User: I want to learn what makes a small binder better against a NUDIX family protein from Iridoviridae; the chain shown may be one domain of it. Both proteins are numbered sequentially along these chains.
Target sequence: MALCKCCTFYTWNYIKSNEWVGFSEERRMKAGGIILHNGKILIVQTREKKWGFPKGGIETSENVIKCAEREVLEETSLSLSFEDSNKIRISDVTFYVKYLNEDPPDLNLGMIKNPGNDCTGIGWIRLGCLKKMVEKSNSHSDPVLNRSIRMFMKKYAYFF
Starting binder, 79 residues: MSKEEIKLLEKVLSFAEKAKSSGMSEEDFVKFLKDFLKKQEGDIGNEAMVIVDLAADVEASYDDFIKGLKEFIKDEKAQ

This is the structural model for those sequences.
């Protein structure tokens, strides 16, 4: 079992693009979102492997905030503004932290399931469940959670 | 974390202890803290604001918030 039993997650197989393959992406700094609602945090799965926060590389002619908003939209279907959000840096990723006071719309899996999109899963995880998963990962040779979410939890878990 | 950021968190801790003892509602305290932290220069208040948002999201009691903040500060000072 990759995640907890008490939270709802959707997963799907990676959809390869069969179209002409373009340039490899240049390595860039990354941006993303840490999105909280009602004691839960939104996480995504990358390439059927590890779970973490939505994030991706900053593209030419976009700034850090626009990259975070775009990556969140592409990987979660949520259209959010980070203009008034506080940010933290974890490794090479700038994360905007946003608390949603109102219920978010249902996640649009059809919008996310695109050929070539690295996202292969999504769900709201309870912060208490995530804390337990991080504690178990310390004794696991192949952790389910990626490095940035583990670092976030190590630092801030005192507060939930 | 800089020494200035740690001192800010110690002030937040002091505010939480006073607010608890005076019977201030947790909702009013969160509003007070957010207003106070927005006035800090530069990025000094960013970490504290994230902490407040996390605690408010889970509706932490004063006791839980104070305990968590003490542990956080202890760890940061040990760096």
């Amino acid at each position: 079992m990759a995640l907890c039993k008490c939270c709802t997650f959707y997963t799907w197989n990676y959809i390869k693009s069969n179209e002409w393959v373009g340039f490899s992406e240049e390595r860039r700094m990354k941006a993303g979102g840490i999105i909280l609602h009602n004691g839960k945090i939104l996480i995504v799965q990358t390439r059927e492997k590890k779970w973490g926060f939505p994030k991706g590389g900053i593209e030419t002619s976009e700034n850090v905030i626009k990259c975070a908003e775009r990556e969140v939209l592409e990987e979660t279907s949520l259209s959010l503004s980070f203009e008034d959000s506080n940010k933290i840096r974890i490794s090479d990723v700038t994360f905007y932290v946003k608390y949603l006071n109102e219920d978010p719309p249902d996640l649009n899996l059809g919008m996310i399931k695109n050929p070539g999109n690295d996202c292969t899963g999504i769900g709201w995880i309870r912060l208490g469940c995530l804390k337990k998963m991080v504690e178990k990962s310390n004794s696991h040779s192949d952790p389910v959670l990626n490095r940035s979410i583990r670092m976030f939890m190590k630092k801030y878990a005192y507060f939930f | 974390m800089s020494k200035e950021e740690i001192k800010l968190l110690e002030k937040v801790l002091s505010f939480a202890e006073k607010a608890k003892s005076s019977g201030m509602s947790e909702e009013d305290f969160v509003k007070f803290l957010k207003d106070f932290l927005k006035k800090q220069e530069g990025d000094i208040g960013n970490e504290a604001m994230v902490i407040v948002d996390l605690a408010a999201d889970v509706e932490a009691s004063y006791d839980d918030f104070i305990k968590g903040l003490k542990e956080f500060i202890k760890d940061e000072k040990a760096q």
How does the starting design sit on the target?

Reply: It uses two helices. On binder helix 3, L54 packs on target residues L36, F152, Y156 and F160, while V50 covers I88 and V97. I51 packs on Y156 and F159, M49 on N86, and V58 on F160. Polar contacts frame this greasy strip: binder E47 forms a salt bridge with target K155 and an H-bond to Y156, and binder D57 H-bonds to the backbone of G39 and packs on Y99. On helix 4, F65, L69 and F72 gather around target F159, with F72 also reaching K155, Y156 and Y158. Nearby, E71 packs on Y158, and D75 both packs on it and H-bonds to it. The structures and the effects of the mutations are all computed, inferred from how a structure prediction model judges each interface, and none of it is measured.

User: Take L69 on helix 4, which packs on target F159. What does L69K do?

Reply: L69K is predicted to be strongly deleterious, so the starting design remains the running best. Leucine gives F159 a greasy partner; the model can't settle the lysine in a reliable position. A likely reason is that a charged side chain is a poor replacement for a greasy one against an aromatic ring.

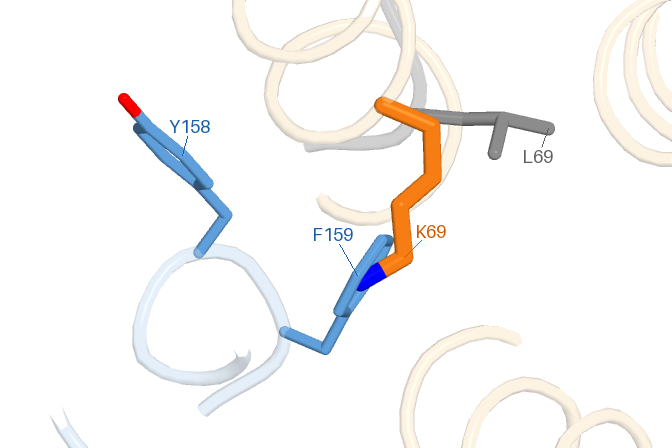
L69K, with the old side chain in gray, the new one in orange and target residues Y158 and F159 in blue, the variant laid onto the earlier design's pose. Here and below, any dashes link polar atoms that lie close in one sampled model; only those that persist from model to model count as bonds in the text.

User: Now helix 3, with two mutations together: L54R + D57A. L54 is in the greasy cluster, and D57 holds the backbone of G39. How does the pair fare?

Reply: The modelled interaction gets much weaker, and the pair is not kept. Before, L54 packs on L36, F152, Y156 and F160, while D57 H-bonds to the G39 backbone and packs on Y99. Neither replacement is placed with confidence. Arginine brings charge into a greasy cluster and alanine cannot make the side-chain H-bond, so either could plausibly hurt; the pair doesn't show which matters more.

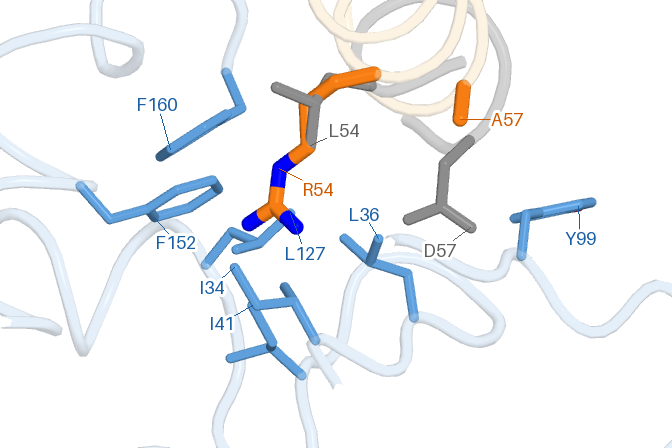
L54R and D57A near target residues I34, L36, I41, Y99, L127, F152 and F160, with the variant laid onto the earlier design's pose.

User: Back to position 69. What if the side chain stays greasy but gets smaller, with L69V?

Reply: The modelled interface deteriorates, though less drastically than with lysine, and L69 stays. The packing of L69 on target F159 is no longer reliably modelled once valine takes its place. Valine is just as uncharged but shorter, so lost reach is a reasonable inference.

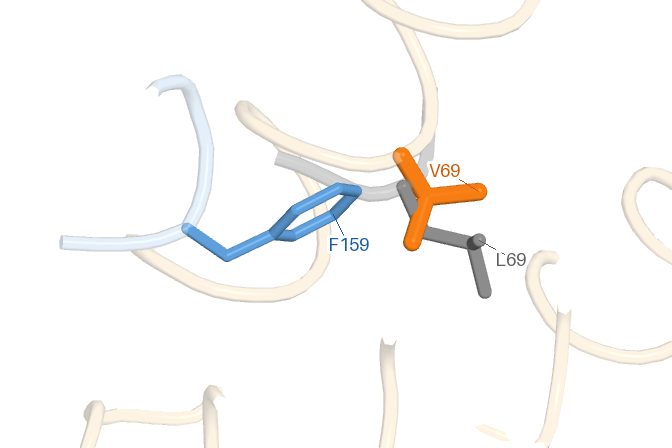
L69V beside target residue F159.

User: And a larger, aromatic side chain there, L69F?

Reply: L69F is less likely to bind, by the model, and the running best is unchanged. The phenylalanine could in principle stack with target F159, yet its position is uncertain where leucine packs steadily. With valine and phenylalanine both losing ground, the spot seems to suit leucine's size, not just any greasy group.

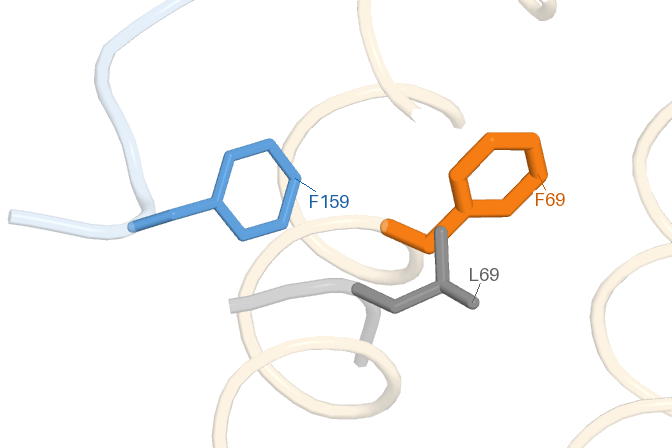
L69F beside target residue F159.

User: What about the other long, positively charged side chain, L69R?

Reply: A predicted loss, so L69 is retained. Arginine, like lysine, gives up the greasy contact with F159 and finds no dependable pose. Its charge is the likely problem, as it was for lysine.

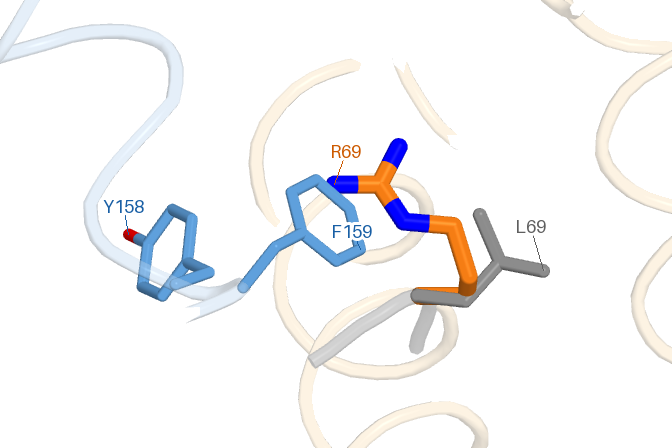
L69R near target residues Y158 and F159, with the variant laid onto the earlier design's pose.

User: Return to D57 on helix 3, which H-bonds to the backbone of target G39 and packs on Y99. What does D57T do on its own?

Reply: It is predicted to be strongly beneficial, and the design with T57 becomes the running best. Threonine keeps both of aspartate's contacts, the side-chain H-bond to the G39 backbone and the packing on Y99. A backbone-to-backbone H-bond with G39 now appears as well, and binder N46 packs on target N86. Threonine is small, can H-bond and carries no charge, which probably suits a spot beside both a backbone and an aromatic ring.

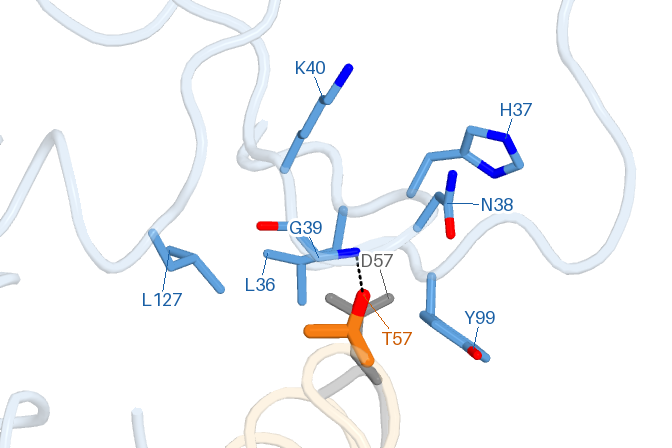
D57T near target residues L36, H37, N38, G39, K40, Y99 and L127.

User: One position along, V58 packs on target L127 and F160 in this design. Does V58T change anything?

Reply: V58T is predicted to be neutral, so it isn't carried forward. The threonine only grazes L127 and F159, a thinner contact than valine's. Meanwhile V50 picks up packing on Y156, which may offset the loss.

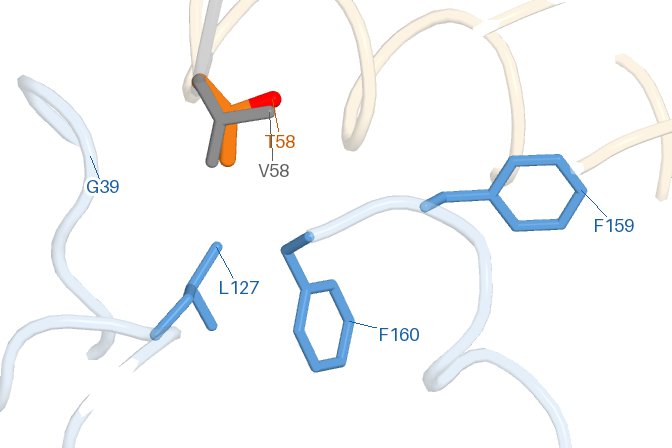
V58T near target residues G39, L127, F159 and F160.

User: D53, also on helix 3, packs on target Y99. What happens with D53L?

Reply: The modelled interaction gets stronger, and L53 joins T57 in the running best. L53 itself makes only light contact with L36, V97 and Y99. Swapping a charge for a greasy side chain beside these mostly greasy residues is a plausible source of the gain. There is also a change nearby: binder N46 now H-bonds to target N86 and to the backbone of K87, and packs on K87.

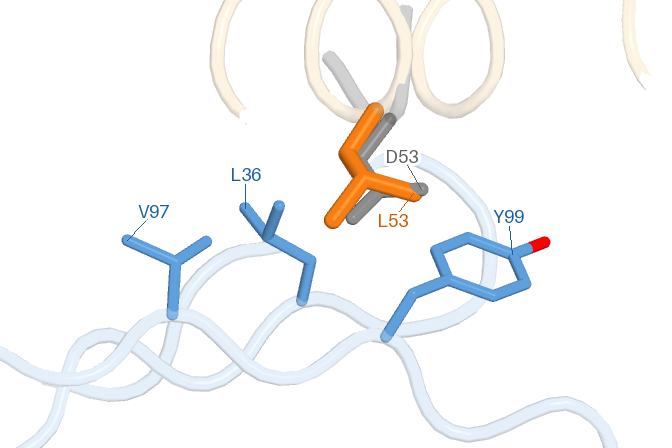
D53L near target residues L36, V97 and Y99.

User: M49 on helix 3 packs on target N86. How does M49L compare?

Reply: The model predicts a plain loss, so M49 stays. L49 still packs on N86, but N46 no longer packs on K87. That lost neighbouring contact may contribute, although the contacts alone don't fully account for the result.

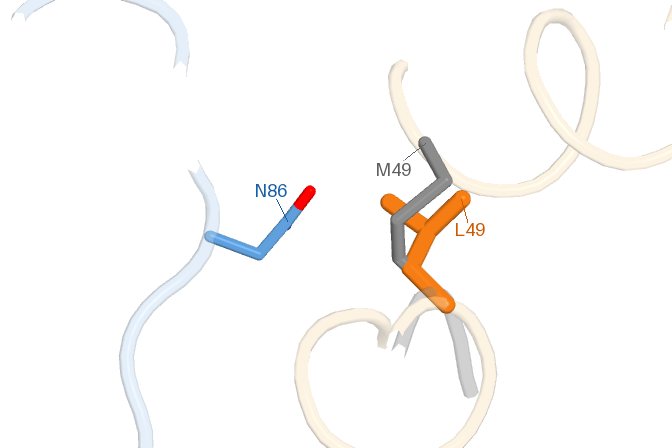
M49L beside target residue N86.

User: On helix 4, F72 packs on target K155, Y158 and F159. What about F72I?

Reply: The modelled interface deteriorates badly, and F72 is kept. Isoleucine is greasy too, but it has no confident placement against any of those three residues. It lacks phenylalanine's flat ring, which is probably what suits a surface lined with Y158 and F159.

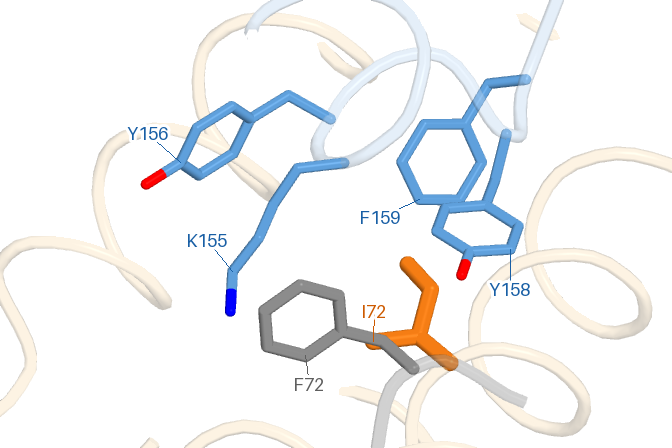
F72I near target residues K155, Y156, Y158 and F159.

User: Consider M49L + T57W together. T57 now packs on target G39, Y99 and L127, and M49 on N86. What does this pair do?

Reply: It is far less likely to bind, by the model, and neither mutation is adopted. Both new side chains lose a dependable position. M49L alone costs less than this, so the tryptophan may well add to the damage, perhaps because it is much bulkier than threonine beside G39. T57W is not tested alone, so that remains an inference.

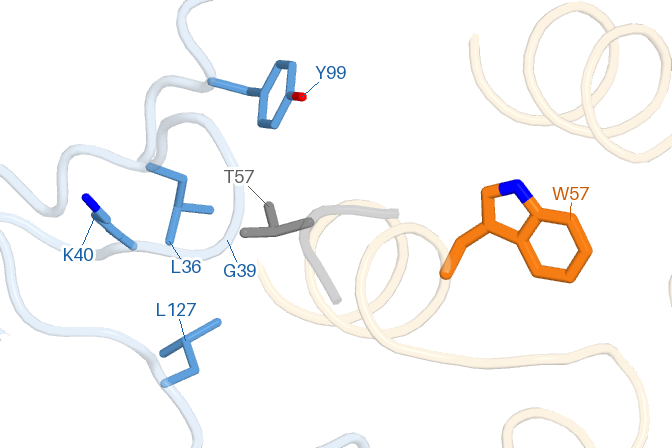
T57W near target residues L36, G39, K40, Y99 and L127, with the variant laid onto the earlier design's pose.

User: V50 sits on helix 3 against target I88, V97 and Y156. What does V50K do there?

Reply: A large predicted loss follows, and V50 remains. The lysine isn't confidently placed on any of the three residues that valine covers. Putting a positive charge where a small greasy side chain packs is the likely cause.

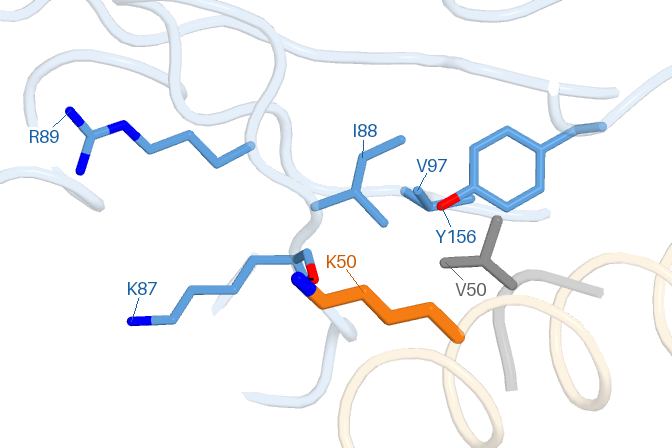
V50K near target residues K87, I88, R89, V97 and Y156.

User: Near the end of helix 4, D75 H-bonds to target Y158 and packs on it. Could the aromatic D75W do the same job?

Reply: No, D75W is predicted to be highly deleterious, and the running best keeps D75. The tryptophan makes only slight contact with Y158, and the H-bond is gone. Here a polar partner seems to serve the tyrosine better than a large ring.

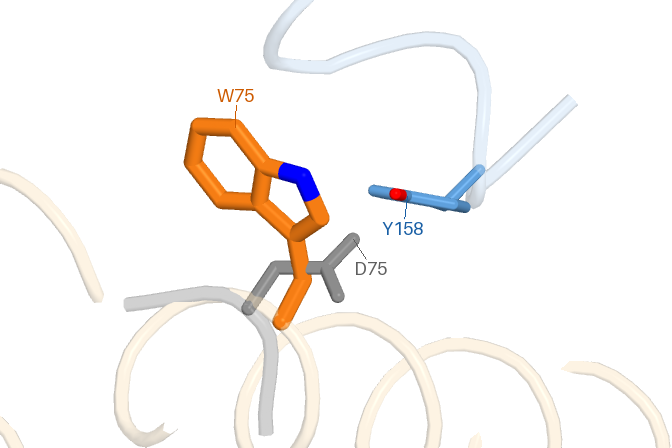
D75W beside target residue Y158.

User: L54 still packs on target L36, F152, Y156 and F160. How does the single mutation L54Y behave?

Reply: The modelled interaction gets much weaker, so L54 holds its place. Y54 is far from idle: it packs on L127, F152, Y156, F159 and F160, and binder F65 gains packing on F159. What disappears is the contact with L36, along with N46's packing on K87. The contacts don't explain so large a drop; tyrosine's extra bulk may be a poor fit.

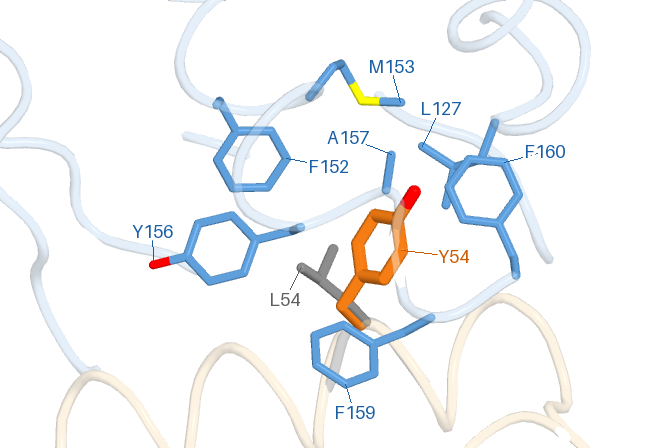
L54Y near target residues L127, F152, M153, Y156, A157, F159 and F160.

User: And a small, polar side chain at the same place, L54T?

Reply: The predicted effect is neutral, and L54 is carried on. T54 keeps packing on F160 and H-bonds to Y99, but gives up L36, F152 and Y156. Around it, V50's backbone H-bonds to Y99, L53 packs on Y99 and F65 packs on F159. Against that, N46 loses both its H-bond to the K87 backbone and its packing on K87, and V50 loses I88. These exchanges may roughly cancel out.

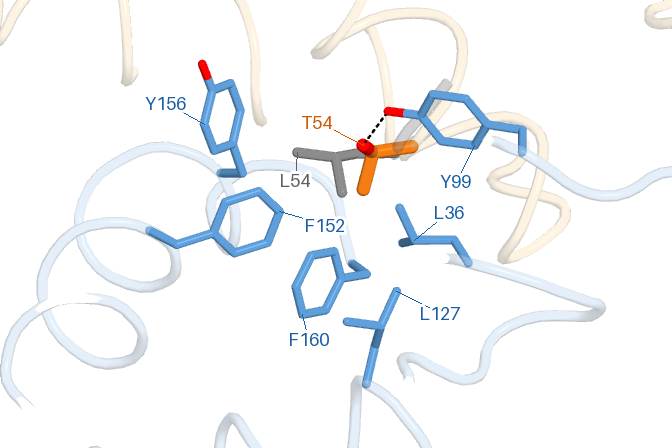
L54T near target residues L36, Y99, L127, F152, Y156 and F160.

User: Next, E47H + A60M. E47 on helix 3 has a salt bridge with target K155 and an H-bond to Y156; A60, in the loop between helices 3 and 4, has no steady target contact. What does the pair do?

Reply: The modelled interface improves, and both mutations enter the running best. H47 keeps the H-bond to Y156 but gives up the salt bridge. M60 now packs on F159, as does F65, while V50 gains F152 and L54 gains L127. The added greasy contact from methionine is a likely contributor, but the two mutations are only seen together, so neither can claim the gain.

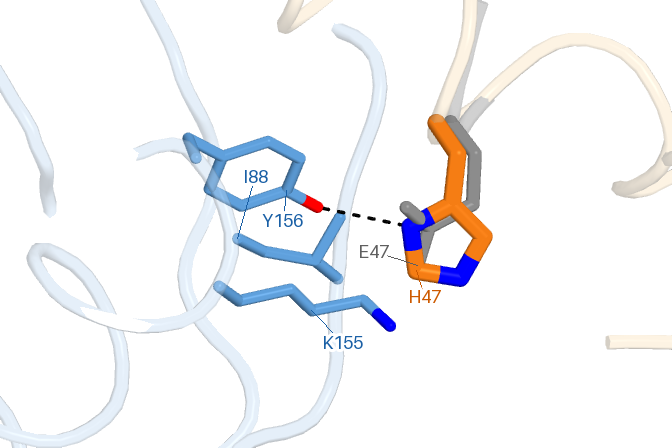
E47H near target residues I88, K155 and Y156.

User: With H47 now H-bonded to target Y156, what does H47Y do?

Reply: H47Y is strongly deleterious by prediction, and H47 stays. Y47 packs on I88 and K155 but no longer H-bonds to Y156. Elsewhere, V50 loses F152 and L54 loses L127. The new packing evidently doesn't make up for this in the model, and the lost H-bond is one plausible reason.

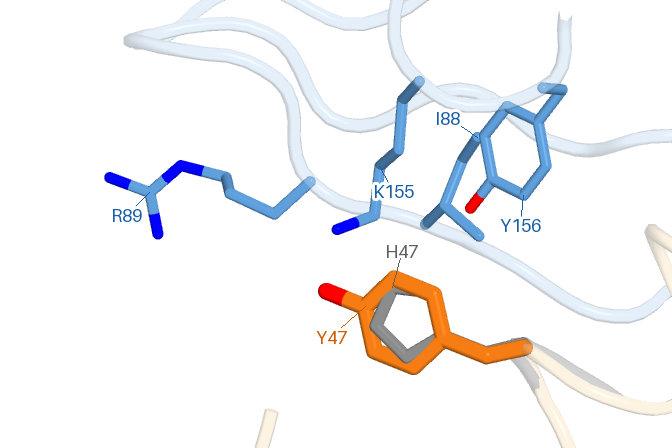
H47Y near target residues I88, R89, K155 and Y156.

User: Then K34Y + G68F. K34 on helix 2 only brushes target Y99, and G68 on helix 4 lightly touches Y158 and F159. What is the effect?

Reply: A large predicted loss, so neither is taken up. Y34 has no lasting contact with the target. F68 packs on Y156, F159 and F160, but I51 loses Y156 and F159, and M60 shifts from F159 to F160. The bulky new ring may be displacing established packing, though the pair leaves each mutation's share unresolved.

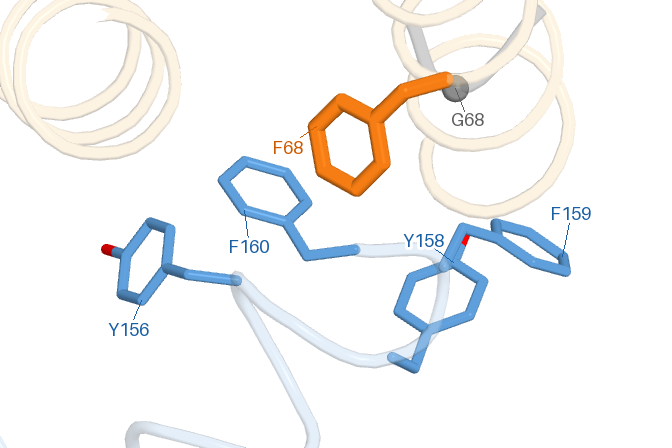
G68F near target residues Y156, Y158, F159 and F160.

User: Which design does that leave as the overall best, and how does it compare with the start?

Reply: It is the design carrying E47H, D53L, D57T and A60M, and its interface is predicted to be far better than the starting one. The model places it confidently, and it also shows binder E76 in a salt bridge with target K155, the residue that E47 once paired with.
Final sequence: MSKEEIKLLEKVLSFAEKAKSSGMSEEDFVKFLKDFLKKQEGDIGNHAMVIVLLAATVEMSYDDFIKGLKEFIKDEKAQ

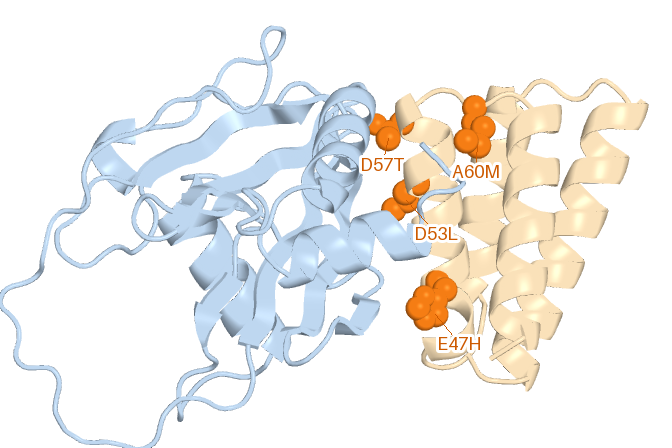
The whole final complex, with the target in pale blue, the binder in pale orange and the side chains that differ from the start as orange spheres.

User: So what does this target want from a binder?

Reply: The predictions favor a greasy core on helix 3, edged by a few well-placed polar groups, with helix 4 covering the target's aromatic tail.

On helix 3, position 50 wants a small greasy side chain against I88, V97, F152 and Y156; lysine there is costly. Position 54 is subtler. Leucine works and threonine is predicted to match it, but tyrosine does badly, as does arginine when paired with D57A, so avoid bulk there. Methionine is preferred to leucine at 49. At 53, leucine beats aspartate near Y99, while at 58 valine and threonine come out even.

Position 57 favors a small, uncharged side chain that can H-bond to the G39 backbone, as threonine does. Tryptophan looks risky there, though it is tested only alongside M49L. At 47, histidine with its H-bond to Y156 is far better than tyrosine. Its advantage over glutamate is less certain, because it arrives together with M60, whose greasy packing on F159 may also help.

On helix 4, position 69 calls for leucine itself against F159: smaller, larger and charged replacements all lose. Position 72 needs phenylalanine's aromatic ring beside K155, Y156, Y158 and F159, and isoleucine is no substitute. Position 75 needs a polar side chain that can H-bond to Y158, not a tryptophan. Be wary, too, of adding large rings beside packing that already works, as K34Y + G68F does, even though that pair doesn't reveal which mutation is to blame.